# Minibinder variants against a YciI-like protein

The target is a YciI-like protein from Alteromonadales.

Target sequence: MLVQFNCIDHPSSMQNIRLEHLGAHLAWVEENMANICVAGPLKDNGEIVGSLYVLATEGIDEAKAILFSDPYYLANIWQTVTIHEFNAYAGNWVGGKNWPT

Starting binder sequence: SSNIKESDLSPENKRYLYLYRNYPKKLLDESPRVVDKIFKVLLKSIRLLKKKAKKSKKFSSKDSQAYDYMLEETKKAQKKWIKEAKKKH

Predicted structure:
């Protein structure tokens, strides 16, 4: 299954904390690459305001275990993390048309 | 041998250990099963870091012991935070 995480930074700037933990975060990304469909920062007016993840796992509990072990999560960068199952029905990253018939 | 101290860890491994020990309290709202799975992922990460480090010609017995110390300390943190999560459930 695919699980989407929308992670929103605390209102105060988290850039210094993100930089402090970047090395650990990138190691976590490399180690979990097989389960990461896409990951990256969200920007507003050129500033990082959050992170987006789509993980491929057998269930939501497995996806939570991966995301909540991210050094960025452990460092309390995010004010909110919302979690939804996702279906990749369309897109050029996912082979075009995958919707049910 | 178990002569390795936290001061023997690389700066990167010290950061990992700090994060694992200071597990955010908001994760105690998760079930003990989810908390256990989180630490299983963290333990896997340390084992993969050790595997990568072993490929270096400079990998020593002391380096191996430092990674084993990291694993042991992370297992201690796992037991602690599972116990704390059980108090809420």

All structures and binding outcomes here are computed predictions, not measurements.

Trial 1. Does R33N with K37L leave binding unchanged? Result: No, predicted binding rises sharply, and this variant becomes the template, the best design so far on which further mutations are made. The starting binder cannot be placed reliably on the target. Now Leu37, in binder helix 3, rests against target Asp61, while Asn33 has no stable partner. Shedding two long, charged side chains may help the helix settle, but neither mutation can be credited alone.

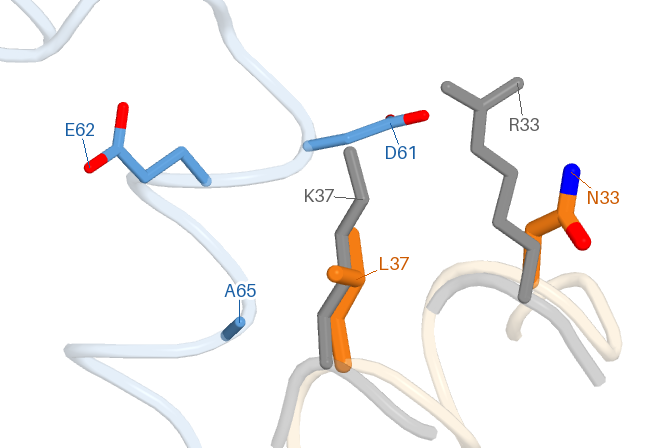
R33N and K37L near target Asp61, Glu62 and Ala65, with old side chains gray, new ones orange and target residues blue. In every panel, a dashed line is a polar contact in that particular model; some don't hold up in repeat predictions, and the text doesn't count them.

Trial 2. Would you expect Y20R with Y23D to destabilise the complex? Result: Yes, it is likely much less stable. In the template, Tyr20 of helix 1 and Tyr23 of the following loop both touch target Leu74, and Tyr23 also meets target Tyr73. The variant has no reliable binding arrangement, perhaps because charges suit this nonpolar patch poorly.

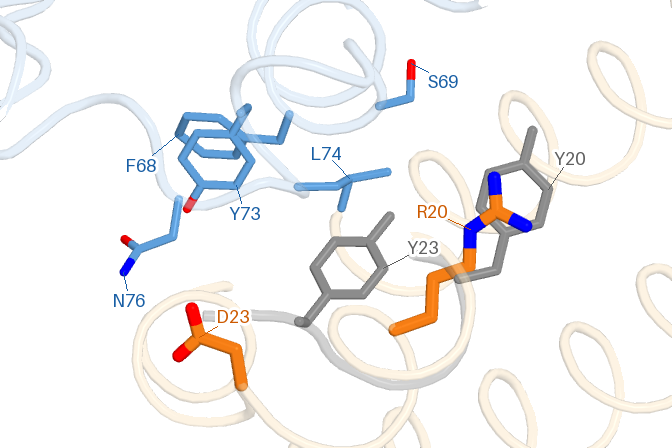
Y20R and Y23D near target Tyr73 and Leu74.

Trial 3. Can I order N22I with L42E without worrying about losing binding? Result: No, binding likely drops steeply. The binder's loop residue Asn22 only grazes target Leu74, while Leu42 of helix 3 lies against target Ser69. With both replaced, the binder's placement becomes uncertain. Burying a carboxylate at position 42 is one possible cost.

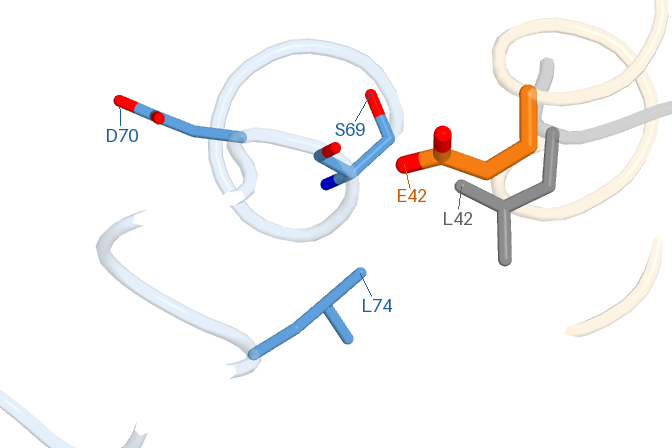
L42E near target Ser69, Asp70 and Leu74.

Trial 4. Is the I38Y variant worth pursuing for binding? Result: No, it is predicted to bind far worse. Ile38 in binder helix 3 sits against target Ala65 and Phe68, whereas tyrosine meets Phe68 and Ser69. Binder Asn33 and Val34 gain contacts, but Tyr16, Leu19 and Lys26 lose theirs with target Ala24, Ala75 and Trp78, respectively. The larger ring may shift the whole binder.

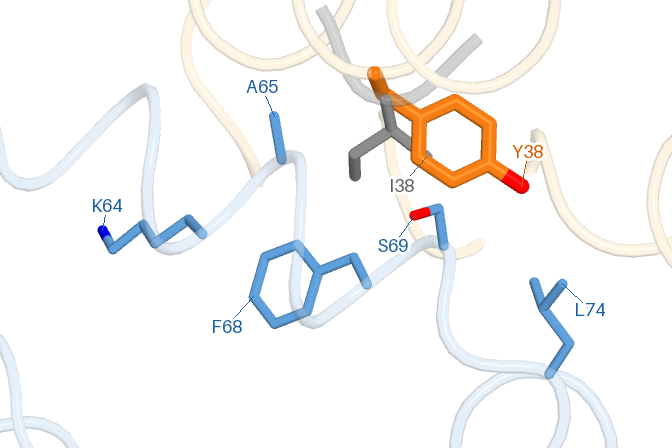
I38Y near target Ala65, Phe68 and Ser69.

Trial 5. For binding, is V34D an upgrade or a downgrade? Result: A large predicted downgrade. Val34 in binder helix 3 nestles against target Asp61 and Lys64, and with aspartate there no convincing complex forms. Aspartate removes nonpolar surface and may repel Asp61.

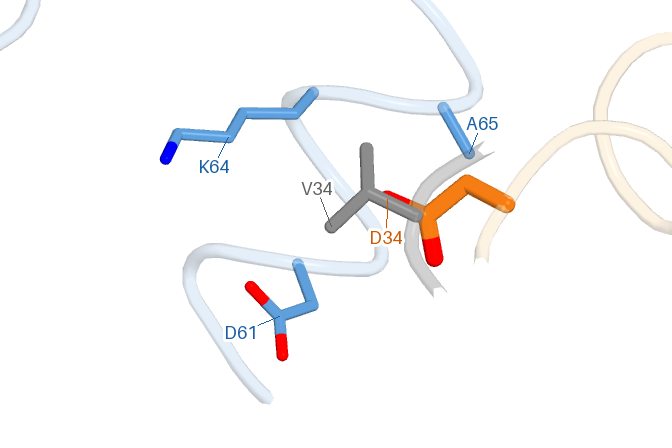
V34D near target Asp61, Lys64 and Ala65.

Trial 6. Does P24L with L37H leave binding unchanged? Result: No, predicted binding falls sharply. The template's Pro24 touches target Leu74 and Asn76, and its Leu37 touches target Asp61, but the variant cannot be placed with confidence. Losing proline may loosen the loop, and the more polar histidine may fit poorly.

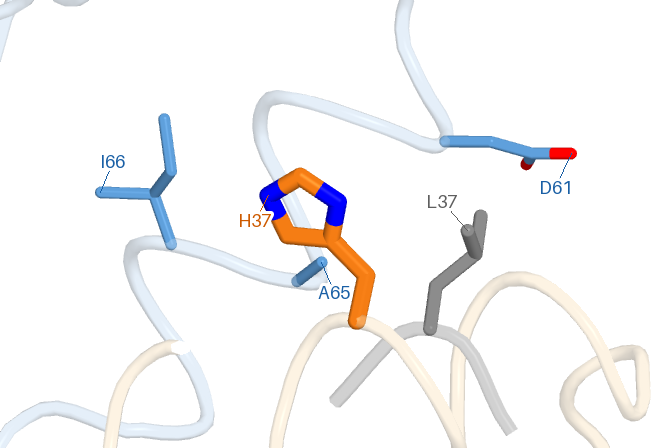
L37H near target Asp61, Ala65 and Ile66.

Trial 7. Would you expect Y20F to destabilise the complex? Result: Yes, the predicted loss of stability is large. Binder Tyr20 leans on target Leu74, but phenylalanine keeps no lasting contact, and a new contact between binder Ile38 and target Ser69 does not compensate. Only the hydroxyl is removed, so it appears to matter, although the contacts do not show why.

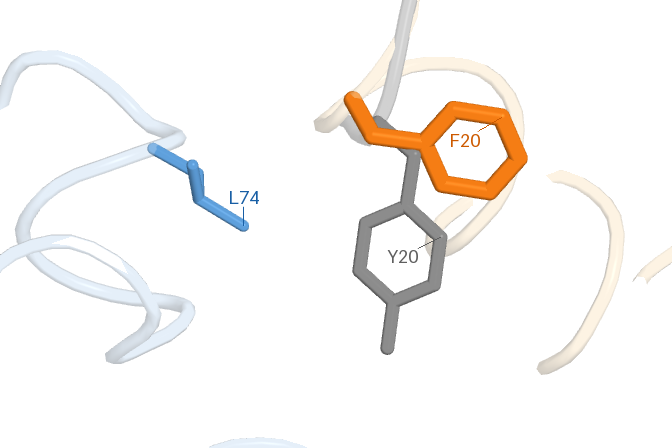
Y20F near target Leu74.

Trial 8. Can I order E30D with L48F without risking binding? Result: No, binding likely weakens greatly. In the binder loop before helix 3, the shorter Asp30 keeps the salt bridge to target Lys64 but loses packing against Lys64 and Phe68. Binder Phe48 retains leucine's contact with target Glu31 and adds the target's own Glu30. Charge alone may be insufficient at binder position 30, though Phe48 could also be responsible.

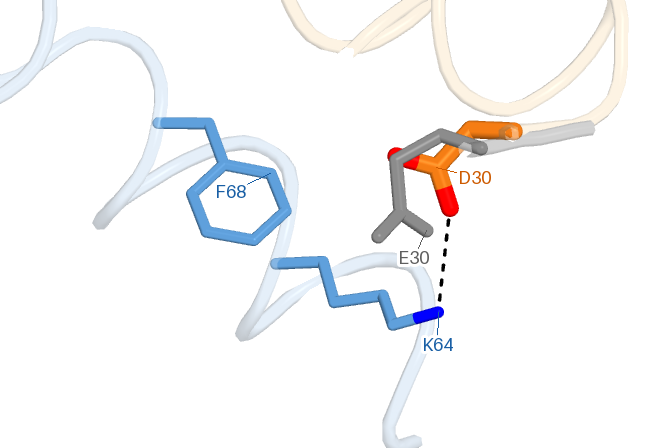
E30D near target Lys64 and Phe68.

Trial 9. Is the L49R variant worth pursuing for binding? Result: Yes, it is predicted to bind far better and becomes the template. Leu49 in binder helix 3 has no consistent partner, whereas arginine forms a salt bridge with target Glu31. Its reach and positive charge probably explain the gain, which comes even though binder Leu19 loses contact with target Pro71 and Ala75.

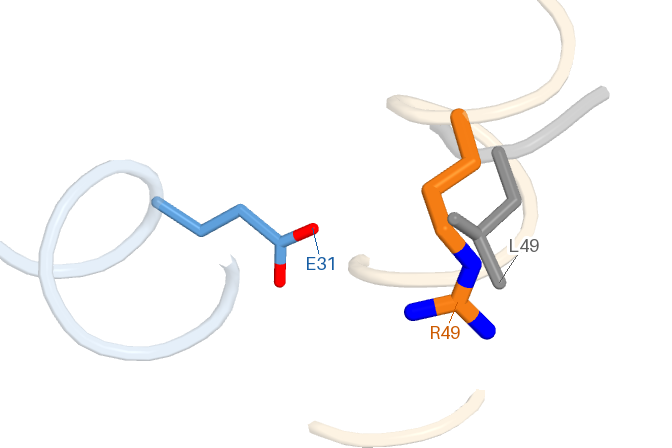
L49R near target Glu31.

Trial 10. Is K26A with V41M an upgrade or a downgrade? Result: A large downgrade in predicted binding. Lys26 in binder helix 2 lies against target Tyr73 and hydrogen-bonds to the Trp78 backbone, while alanine merely brushes Tyr73. In helix 3, Met41 keeps valine's contact with target Ala65 but loses Ser69. The salt bridge from binder Arg49 also disappears, possibly because the longer methionine displaces the helix.

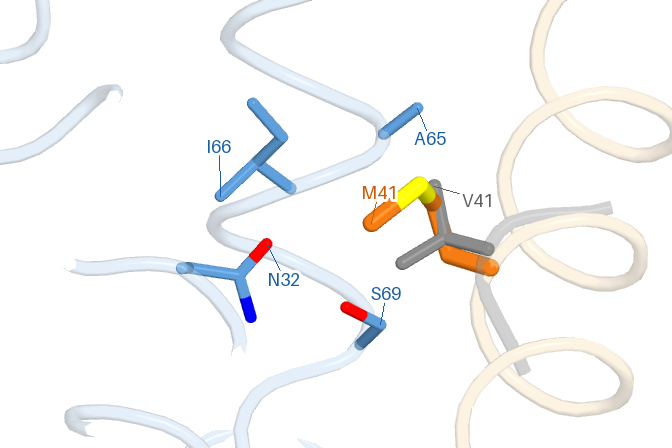
V41M near target Ala65, Ile66 and Ser69.

Trial 11. Does I38W with V41Y leave binding unchanged? Result: No, predicted binding goes down. Binder Trp38 adds contact with target Ser69 and a hydrogen bond to the Phe68 backbone. Binder Tyr41 trades target Ala65 and Ser69 for Ile66 and Glu62, hydrogen-bonding to the latter. However, helix 1 loses contacts with target His21, Ala24 and Leu74, suggesting that bulk on helix 3 compromises the fit elsewhere.

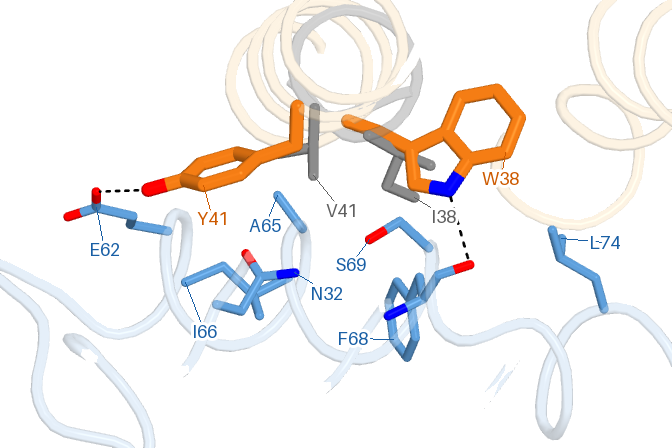
I38W and V41Y near target Glu62, Ala65, Ile66, Phe68 and Ser69.

Trial 12. Would you expect K26E to destabilise the complex? Result: No, stability likely stays about the same, and the template keeps Lys26. Glutamate loses the hydrogen bond to target Trp78 and most contact with Tyr73. These interactions therefore seem dispensable, which points toward V41M as the likelier problem in trial 10.

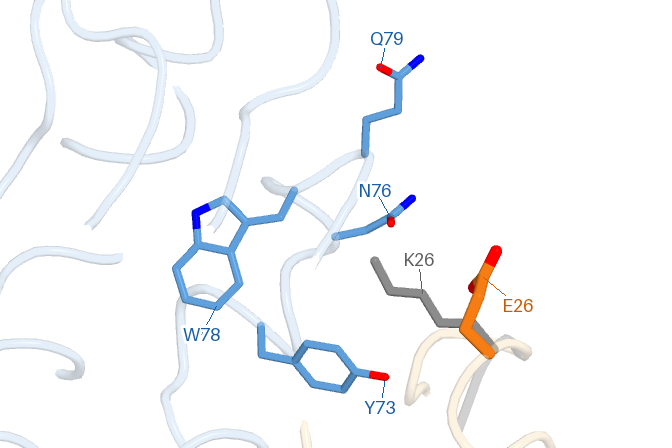
K26E near target Tyr73 and Trp78.

Trial 13. Can I order Y23P with I38T without worrying about losing binding? Result: Yes, binding is expected to improve, and both mutations join the template. Binder Pro23 gives up tyrosine's hydrogen bond to the target Phe68 backbone and its contact with Tyr73, and only skims Leu74. Binder Thr38 keeps target Phe68 but loses Ala65. Meanwhile, binder Leu19 regains target Pro71 and Ala75, and binder Pro24 reaches Tyr73. A stiffer loop or reduced bulk may seat these neighbours better.

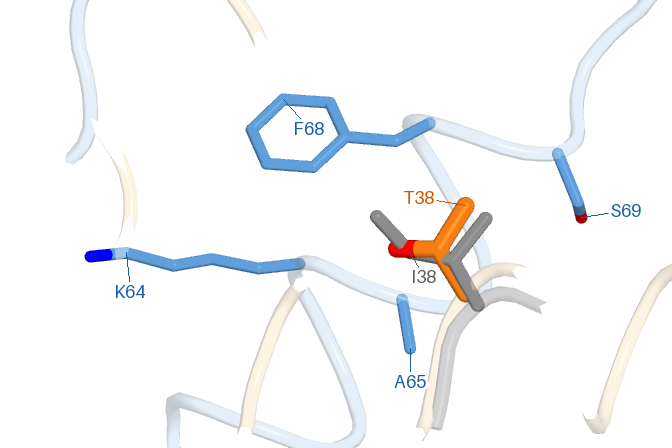
I38T near target Ala65 and Phe68.

Trial 14. Is the variant with P24E and S31F worth pursuing? Result: No, it is predicted to bind far worse. Both mutations lie in binder loops. Glu24 loses proline's contact with target Leu74. Where Ser31 hardly reaches target Asp61, Phe31 meets Lys64, Phe68 and Ile83, but binder Glu30 loses its packing and salt bridge with Lys64. The ring may crowd out a more useful interaction, and losing proline may add to the cost.

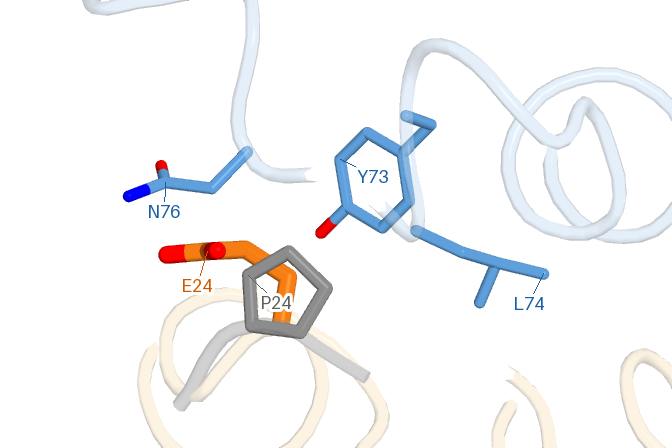
P24E near target Tyr73, Leu74 and Asn76.

Trial 15. Is E30V with V34K an upgrade or a downgrade? Result: A large downgrade in modelled binding. Binder Val30 loses the salt bridge to target Lys64 and scarcely reaches Phe68. Binder Lys34 forms a salt bridge with target Asp61 but gives up valine's contacts with Lys64 and Phe68. The new charge pair apparently cannot replace the hold on those two residues.

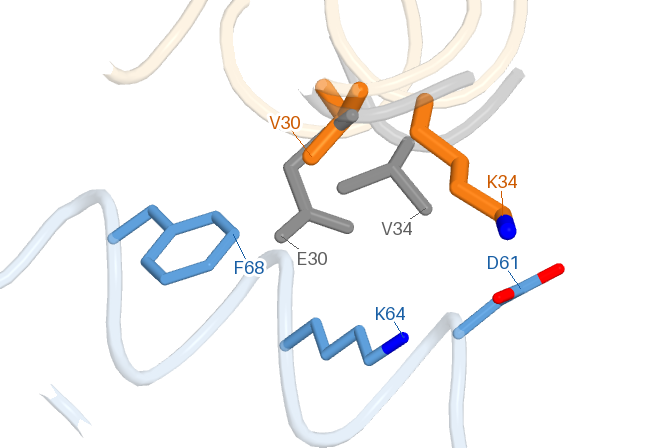
E30V and V34K near target Asp61, Lys64 and Phe68.

Trial 16. Does L19M with S31P leave binding unchanged? Result: Yes, predicted binding is about the same, so the template stands. In binder helix 1, Met19 preserves leucine's contacts with target His21, Pro71 and Leu74, losing only Ala75, as seems reasonable for a similarly nonpolar side chain. Binder Pro31 has no regular partner, but serine had little contact to lose.

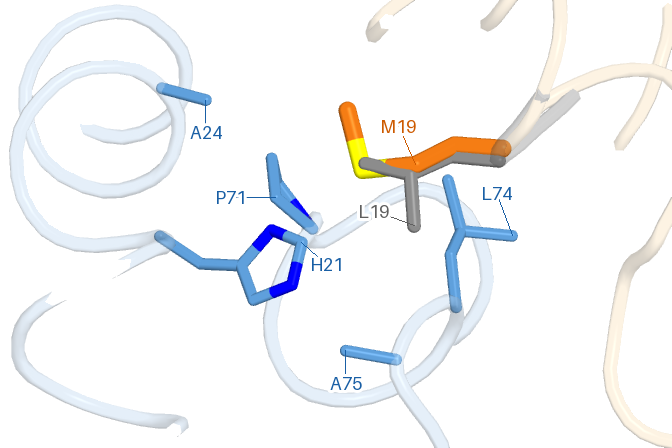
L19M near target His21, Pro71, Leu74 and Ala75.

Trial 17. Would you expect T38V to destabilise the complex? Result: No, stability likely holds steady, and the template keeps Thr38. Valine maintains the contact with target Phe68 and adds Ala65. The two side chains share a small, branched shape, suggesting that size matters more here than the hydroxyl.

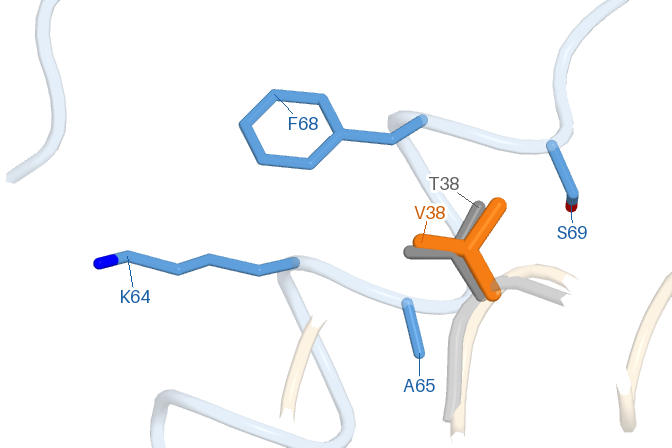
T38V near target Ala65 and Phe68.

Trial 18. Can I order E30P with L37V without risking binding? Result: No, binding likely drops a long way. Binder Pro30 still touches target Phe68 but loses both packing and the salt bridge with Lys64. Binder Val37 meets target Ala65 instead of Asp61. Losing Glu30 is a plausible cause, although it is never mutated alone.

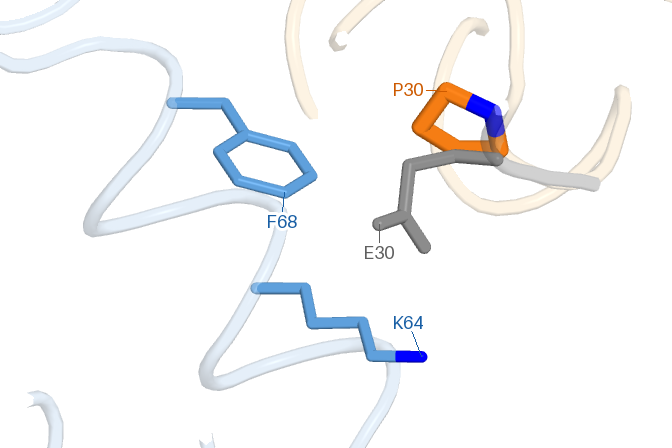
E30P near target Lys64 and Phe68.

The best design is the template from trial 13, carrying Y23P, R33N, K37L, I38T and L49R. It is predicted to bind far better than the start, with a confidently modelled interface.

Final binder sequence: SSNIKESDLSPENKRYLYLYRNPPKKLLDESPNVVDLTFKVLLKSIRLRKKKAKKSKKFSSKDSQAYDYMLEETKKAQKKWIKEAKKKH

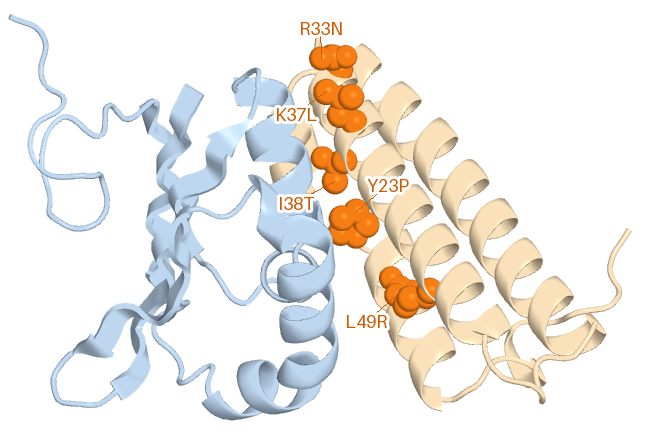
The final complex, with the target pale blue, the binder pale orange and side chains that differ from the start as orange spheres.

The predictions favor a binder that covers the target's Pro71, Tyr73, Leu74 and Ala75 with largely nonpolar side chains: leucine or methionine at 19, tyrosine rather than phenylalanine at 20, and proline at 24. Along the target helix from Asp61 to Ser69, they favor nonpolar Val34, Leu37, Val41 and Leu42 on the binder, with compact threonine or valine at 38. Binder Asn33 adds a hydrogen bond to target Asp61 in the final model.

They also favor two salt bridges, from binder Glu30 to target Lys64 and from binder Arg49 to target Glu31, a residue that binder Ser45 and Leu48 also contact. Single mutations support the preferences at binder positions 20, 34, 38 and 49 and show that 26 tolerates charge reversal, while the other preferences rest on paired mutations. The changes to avoid are bulky side chains at 38 or 41, charges at 20, 24, 34 or 42, and anything that pulls binder Glu30 away from target Lys64, even when it adds contacts elsewhere.